Student: The target is a tetratricopeptide repeat protein from Cellvibrionaceae.

Target sequence: MELKILIEEADRFYKLGLLSDAEGKYRKIIEKYPDYYEAWLKMGNIFIRTDQLDAAVLAYETCTAQAPEDVRCWNNLALARVKQGVHTLDNGKSKVLVGTQAYMDLDEFQVKLIKILSSE

Starting binder: MSELLEAAKEAIEKTDNPKLARAKLEKLLSKYAKRSYKLRRNGKKLSPELEEIMIFLNEVIMFADEYIMRR

Computed backbone of the complex, before any changes:
Amino acid sequence: MELKILIEEADRFYKLGLLSDAEGKYRKIIEKYPDYYEAWLKMGNIFIRTDQLDAAVLAYETCTAQAPEDVRCWNNLALARVKQGVHTLDNGKSKVLVGTQAYMDLDEFQVKLIKILSSE
Amino acid sequence: MSELLEAAKEAIEKTDNPKLARAKLEKLLSKYAKRSYKLRRNGKKLSPELEEIMIFLNEVIMFADEYIMRR
């Protein structure tokens, strides 16, 4: 009962877009109920939303370590790492001149990665 | 609400500048977030209307983020 109430409160903040409040509530759940791995899944989603990709990867990695059977943890980790690849290609594109073949090649590959993220 | 949500998603797809639209939605949600914080500090609950508006804005923002990623 107490866990259910904490989850409902945290999920409510998440649905409202009150992401800082939601993160705080999920951290309290983890502190009190360390086996509730779904809080790490939710924190990863919050970190994606707030463009904190490294933190998101760490949260999803923790999720996979605690619940290796939960497909959501693995899928979201993979998607987060693809997003890191998109950022890597942004960085590469910033190091070459726009309009060059190198720029176009990096951009073309980046488009392919982005297409995977959109689930076409 | 789901009809309005679908119309808002379509508007995101039709705009010339979805990043600007997303930024405006985030700014508006932030105003409602500040209002909700003031209510909570004073021991008051969010009205159902305020809650629905915030959920709606949050859903449109999440859609906009996905759409912008697709290009």

All structures and binding effects here are computed, and none has been measured.

What would you expect N58T+R70N to do to binding? The binder's N58 hydrogen-bonds to the target's R49 and the backbone of Y14 and K15, and lies against L16 and G17. Binder R70 touches target S118.

Tutor: Probably weaken it greatly, and no reliable complex emerges. Threonine may be unable to reproduce asparagine's hydrogen bonds, though R70N could also contribute.

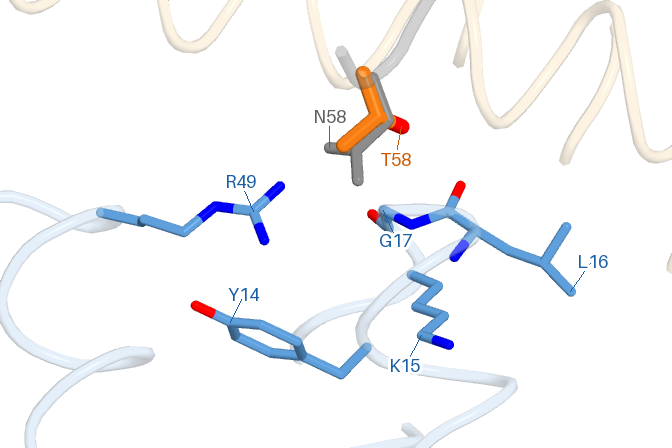
N58T near target Y14, K15, L16, G17 and R49, with the old side chain gray, the new orange and the target blue. Only one of the repeated predictions is pictured each time, with dashes for its possible hydrogen bonds; a bond that most other predictions lack is treated as absent in the text.

Student: The binder's M69, in its third helix, rests on target L117. Does M69W make a better binder?

Tutor: Yes, by prediction, and it becomes the baseline. Tryptophan contacts target I48, L79, A80, K83 and L117, and its backbone hydrogen-bonds to K83. The broad ring likely fills a largely hydrophobic patch better than methionine. Binder D65 also gains a salt bridge with target R49.

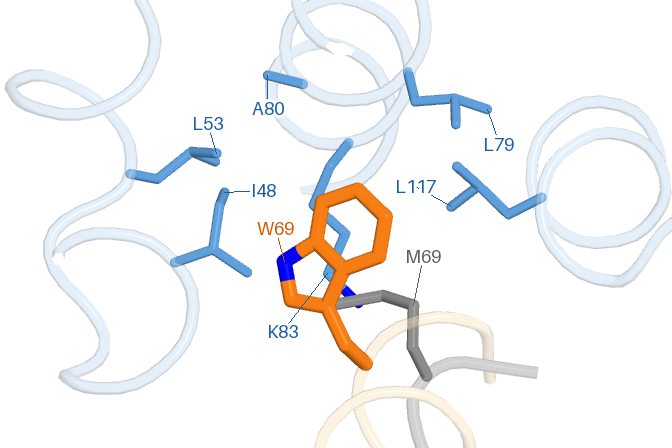
M69W among target I48, L79, A80, K83 and L117.

Student: The binder's loop residue K44 has no lasting target contact. What happens with K44Y?

Tutor: Binding probably deteriorates. Tyrosine makes no lasting contact either, while binder L46, W69 and R70 lose packing against target L16, L79 and L117, respectively. Any effect seems indirect.

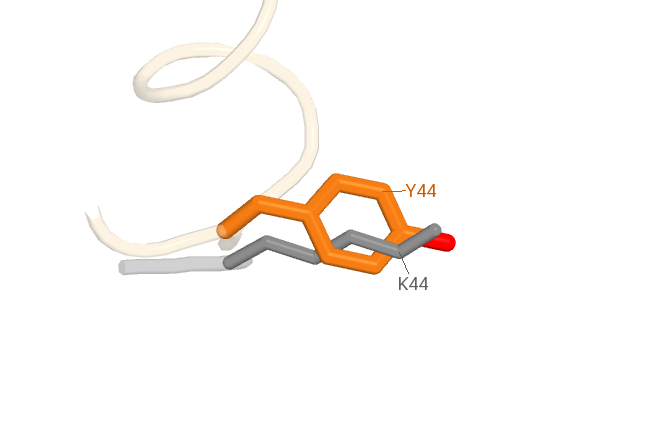
K44Y, with no target residue close enough to draw.

Student: Binder E51 forms a salt bridge with target R12 and touches L16, while binder I61 grazes target R49. Is E51K+I61Q beneficial, detrimental or neutral?

Tutor: Strongly detrimental in the prediction, with no dependable pose. Lysine would put a positive charge beside target R12, a plausible cause, although I61Q isn't tested separately.

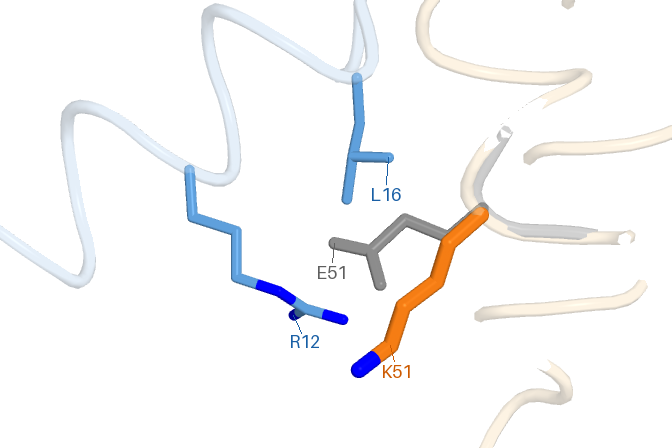
E51K beside target R12 and L16.

Student: L29, in the binder's second helix, just brushes target L16 and G17. Any binding penalty from L29E?

Tutor: Yes, a large predicted penalty, and the model finds no convincing complex. Such light contacts hardly explain it. Leucine may help hold the binder's helices together, a job that suits a charged residue poorly.

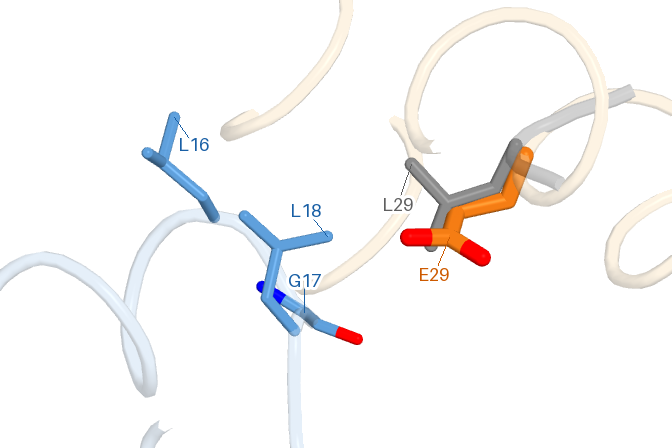
L29E near target L16, G17 and L18.

Student: Binder L28 has no stable target contact, and W69 covers the patch around target L79. Would I regret ordering L28A+W69M?

Tutor: Probably, as predicted binding gets worse. Methionine keeps only target K83 and L117, and the salt bridge from binder D65 disappears. That fits tryptophan's earlier advantage, though L28A may contribute.

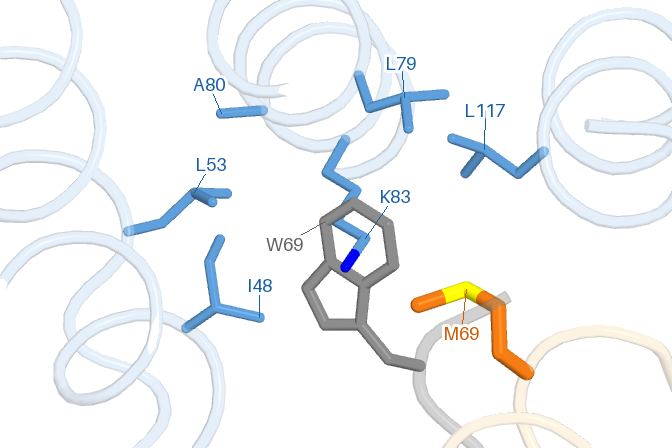
W69M among target I48, L79, A80, K83 and L117.

Student: What would you expect from E51D+I55V+N58D+W69E? Binder E51, I55 and N58 gather around the target's R12 to G17 stretch, and W69 occupies the hydrophobic patch.

Tutor: Probably much weaker binding, with no trustworthy pose. Two side chains shorten, N58 loses its hydrogen-bond-donating amide, and a charge replaces the ring. Any of these could be responsible.

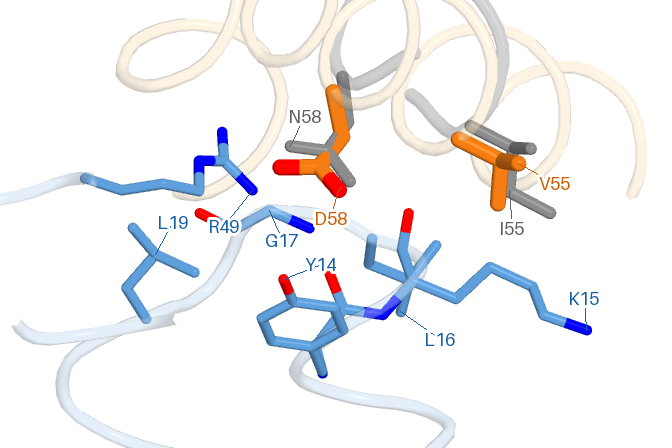
N58D and I55V near target Y14, K15, L16, G17 and R49.

Student: Binder R70 now lies against target L117 and hydrogen-bonds to its backbone, while its own backbone bonds to S118. Does R70Q improve the binder?

Tutor: No, it is predicted to be worse. Glutamine only rests on target S118, and binder W69 loses target L79. Arginine's reach and hydrogen bonding may secure this end of the helix.

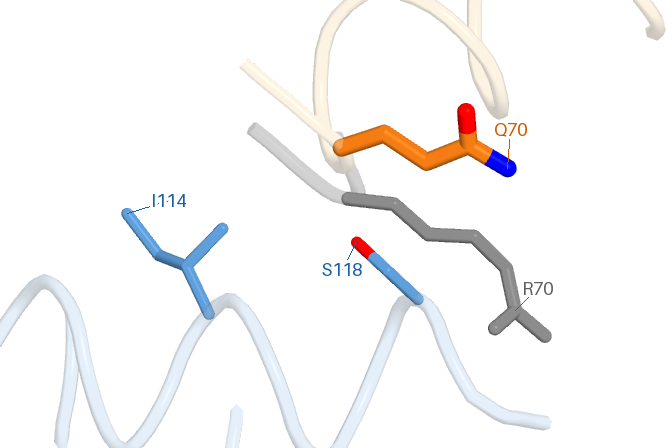
R70Q near target I114 and S118.

Student: Neither L50 nor F56, in the binder's third helix, keeps contact with the target. What happens with L50D+F56E?

Tutor: Binding probably improves, making this the baseline. Neither new residue engages the target, and binder L46 loses target L16, so contacts don't explain the gain. Extra negative charge might complement the target's nearby basic residues, but that is speculation.

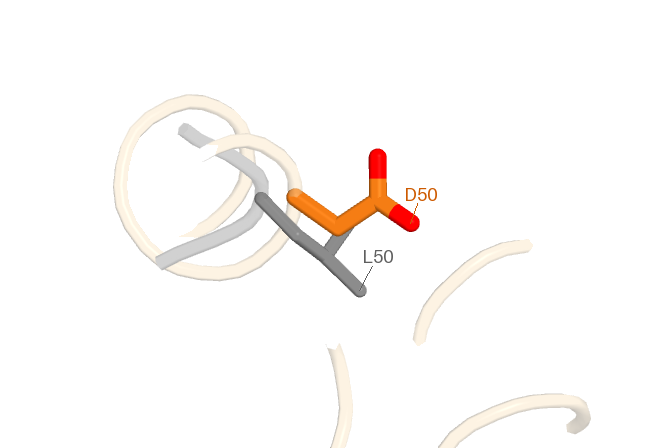
L50D, with no target residue within drawing range.

Student: Binder M62 leans on target R49. Which label fits M62H: beneficial, detrimental or neutral?

Tutor: Detrimental, as modelled. Histidine still meets R49, but binder W69 trades target I48 and L79 for V86 and H87, and binder L29 loses target G17. The tryptophan may be seated less well.

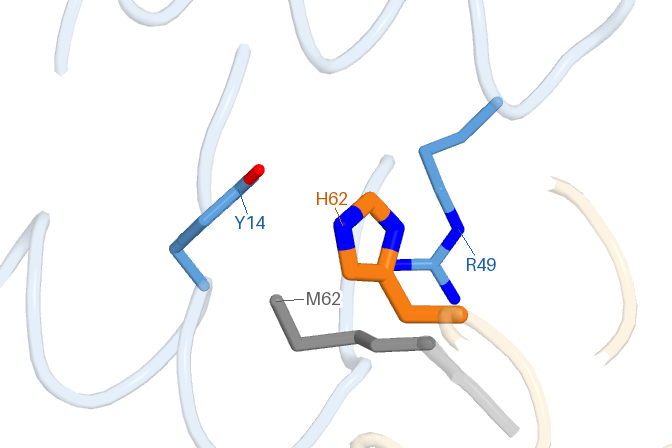
M62H beside target Y14 and R49.

Student: Binder I55 sits against target K15 and L16, and M62 against R49. Any penalty from I55D+M62Y?

Tutor: Yes, a heavy one is predicted, with no credible docked structure. Aspartate would remove a hydrophobic partner for target L16, although the bulky tyrosine could matter too.

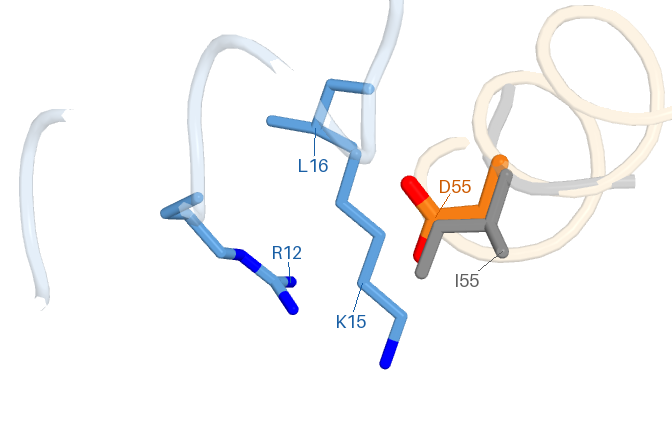
I55D near target R12, K15 and L16.

Student: Binder N17, Y37 and K44 make no steady target contacts, while M62 touches target R49. Is N17S+Y37K+K44Y+M62H an order I'd regret?

Tutor: No, predicted binding improves, and this becomes the baseline. H62 touches target R49, and the other three stay uninvolved, so the contacts offer no explanation. K44Y and M62H each did worse alone on earlier baselines, which suggests their effects depend on the surrounding sequence.

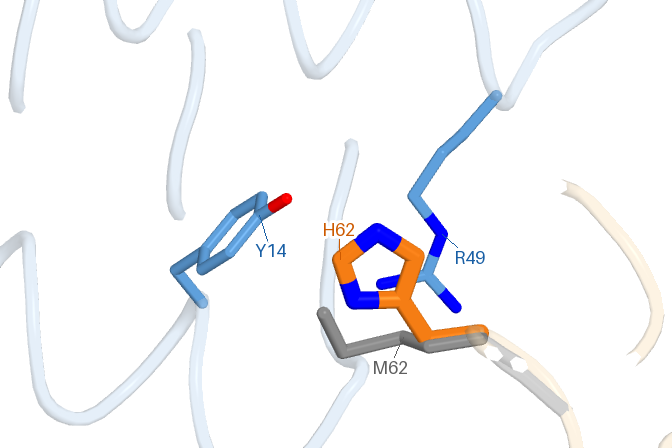
M62H with target Y14 and R49.

Student: What should L29T+R40N+I55L+H62W do? Binder L29 touches target G17, and R40 touches F13 and forms a salt bridge with D21. Binder I55 meets target K15 and L16, and H62 meets R49.

Tutor: Probably weaken binding greatly. L55 keeps its partners and W62 adds target Y14 and N45, but T29 loses contact. N40 keeps target F13 and exchanges the salt bridge for a hydrogen bond to R12. Binder N58 also loses its bond to target Y14. These losses may outweigh the added packing.

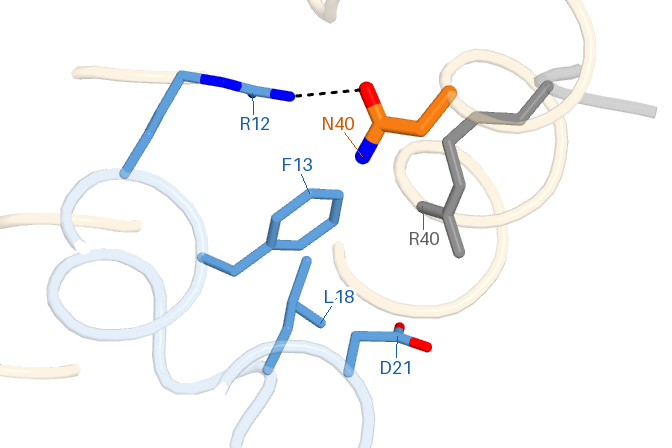
R40N among target R12, F13, L18 and D21.

Student: With binder L29 resting on target G17, does L29P make a better binder?

Tutor: No, a far worse one in the prediction. Proline loses that contact and binder M54 loses target L18, though binder Y44 picks up target R12 and F13. Proline likely disturbs the second helix as well as removing leucine's packing.

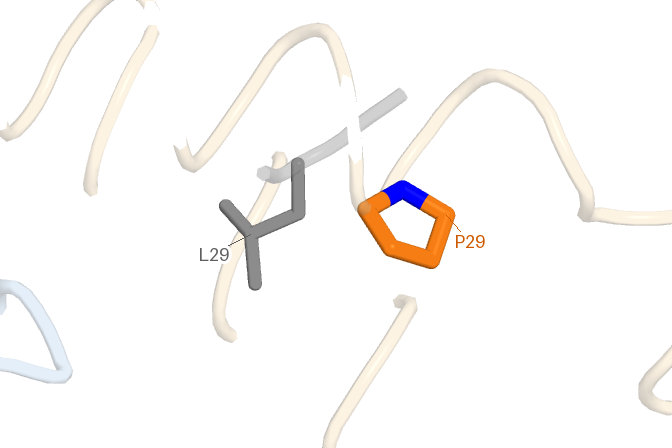
L29P, with no target residue near enough to show.

Student: What happens with L29E+H62D+D65R+R71I? Binder L29 touches target G17, H62 packs against R49, D65 forms a salt bridge with R49, and R71 grazes I114 and S118.

Tutor: Binding probably deteriorates, and the pose shifts. D62 takes over the salt bridge, while E29, R65 and I71 make no lasting contact. Binder Y32 gains target L16 and G17, but binder M54, N58 and W69 each lose a contact. A complex survives despite L29E, so that substitution's effect may depend on context too.

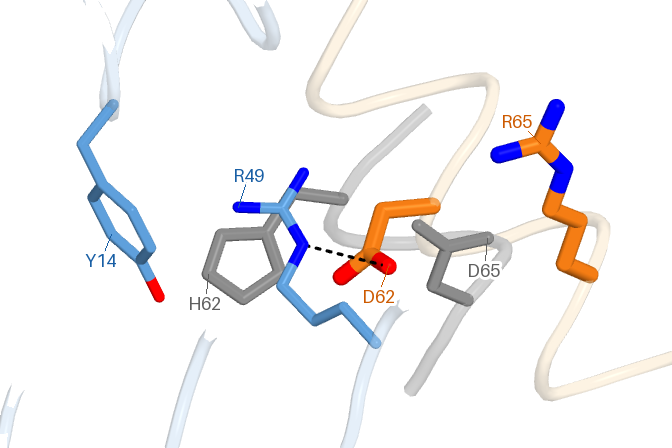
H62D and D65R near target Y14 and R49.

Student: Binder L29 touches target G17, E51 pairs with R12, N58 bonds to Y14, K15 and R49, and R71 brushes I114 and S118. Is L29T+E51L+N58H+R71L beneficial, detrimental or neutral?

Tutor: Severely detrimental by prediction, leaving no reliable pose. Leucine cannot form E51's salt bridge, and histidine may not fit N58's site, but the effects can't be separated.

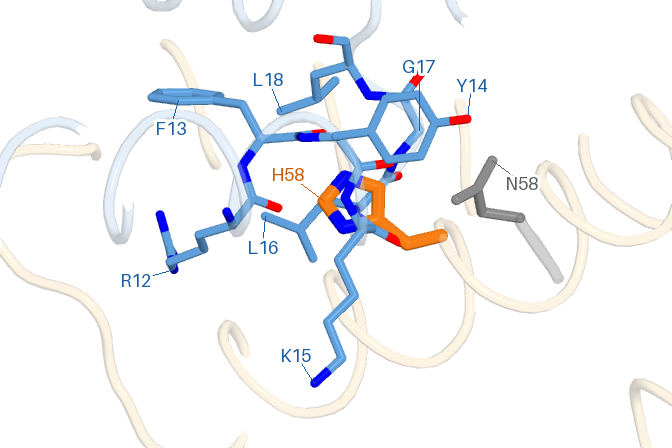
N58H beside target R12 through L18.

Student: Binder E51 pairs with target R12 and touches L16. Binder R70 hydrogen-bonds to target L117 and S118 and touches E120. Any penalty from E51G+R70I?

Tutor: Yes, a large computed penalty. Glycine only grazes target L16, and isoleucine touches L117 and S118 without hydrogen bonds. Binder W69 loses target I48, L79 and A80. Both ends of the helix likely loosen.

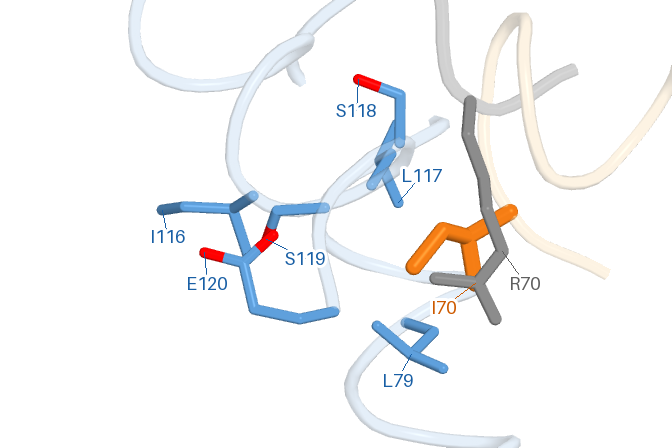
R70I near target L79, L117, S118 and E120.

Student: Which design comes out best overall?

Tutor: The one carrying M69W, L50D+F56E and N17S+Y37K+K44Y+M62H. It is predicted to bind far better than the start, with a confidently modelled interface.

Its sequence: MSELLEAAKEAIEKTDSPKLARAKLEKLLSKYAKRSKKLRRNGYKLSPEDEEIMIELNEVIHFADEYIWRR

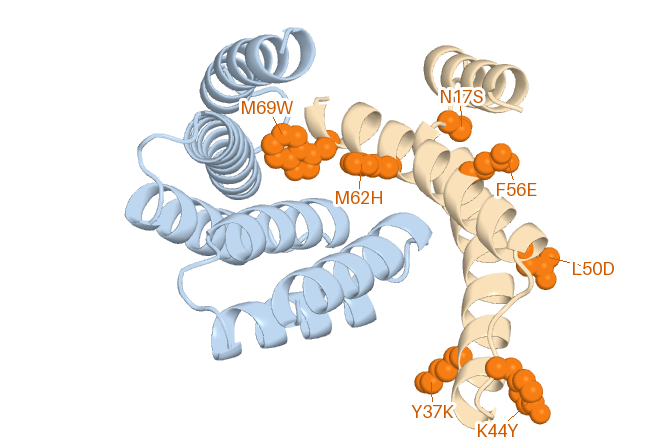
The final complex, with the target pale blue, the binder pale orange and side chains that differ from the start as orange spheres.

Student: What does this target want from a binder?

Tutor: The predictions favor a helix held at both ends. At one, binder W69 supplies a large aromatic for the patch around target I48, L79 and L117, with R70 hydrogen-bonding alongside. At the other, hydrophobic M54 and I55 cover target L16, and acidic E51 pairs with target R12. In between, N58's amide bonds to the target's backbone, while H62 and acidic D65 meet target R49. The neighboring helix offers R40 to target D21 and F13, and L29 to G17.

The evidence is clearest for keeping L29, W69 and R70, which were examined through single substitutions. Support for R40, E51, I55, N58 and D65 comes from combined changes, and for M54 from contacts alone. The predictions discourage charge or proline at 29, shorter side chains at 69 and 70, and combinations that break the salt bridges or replace N58.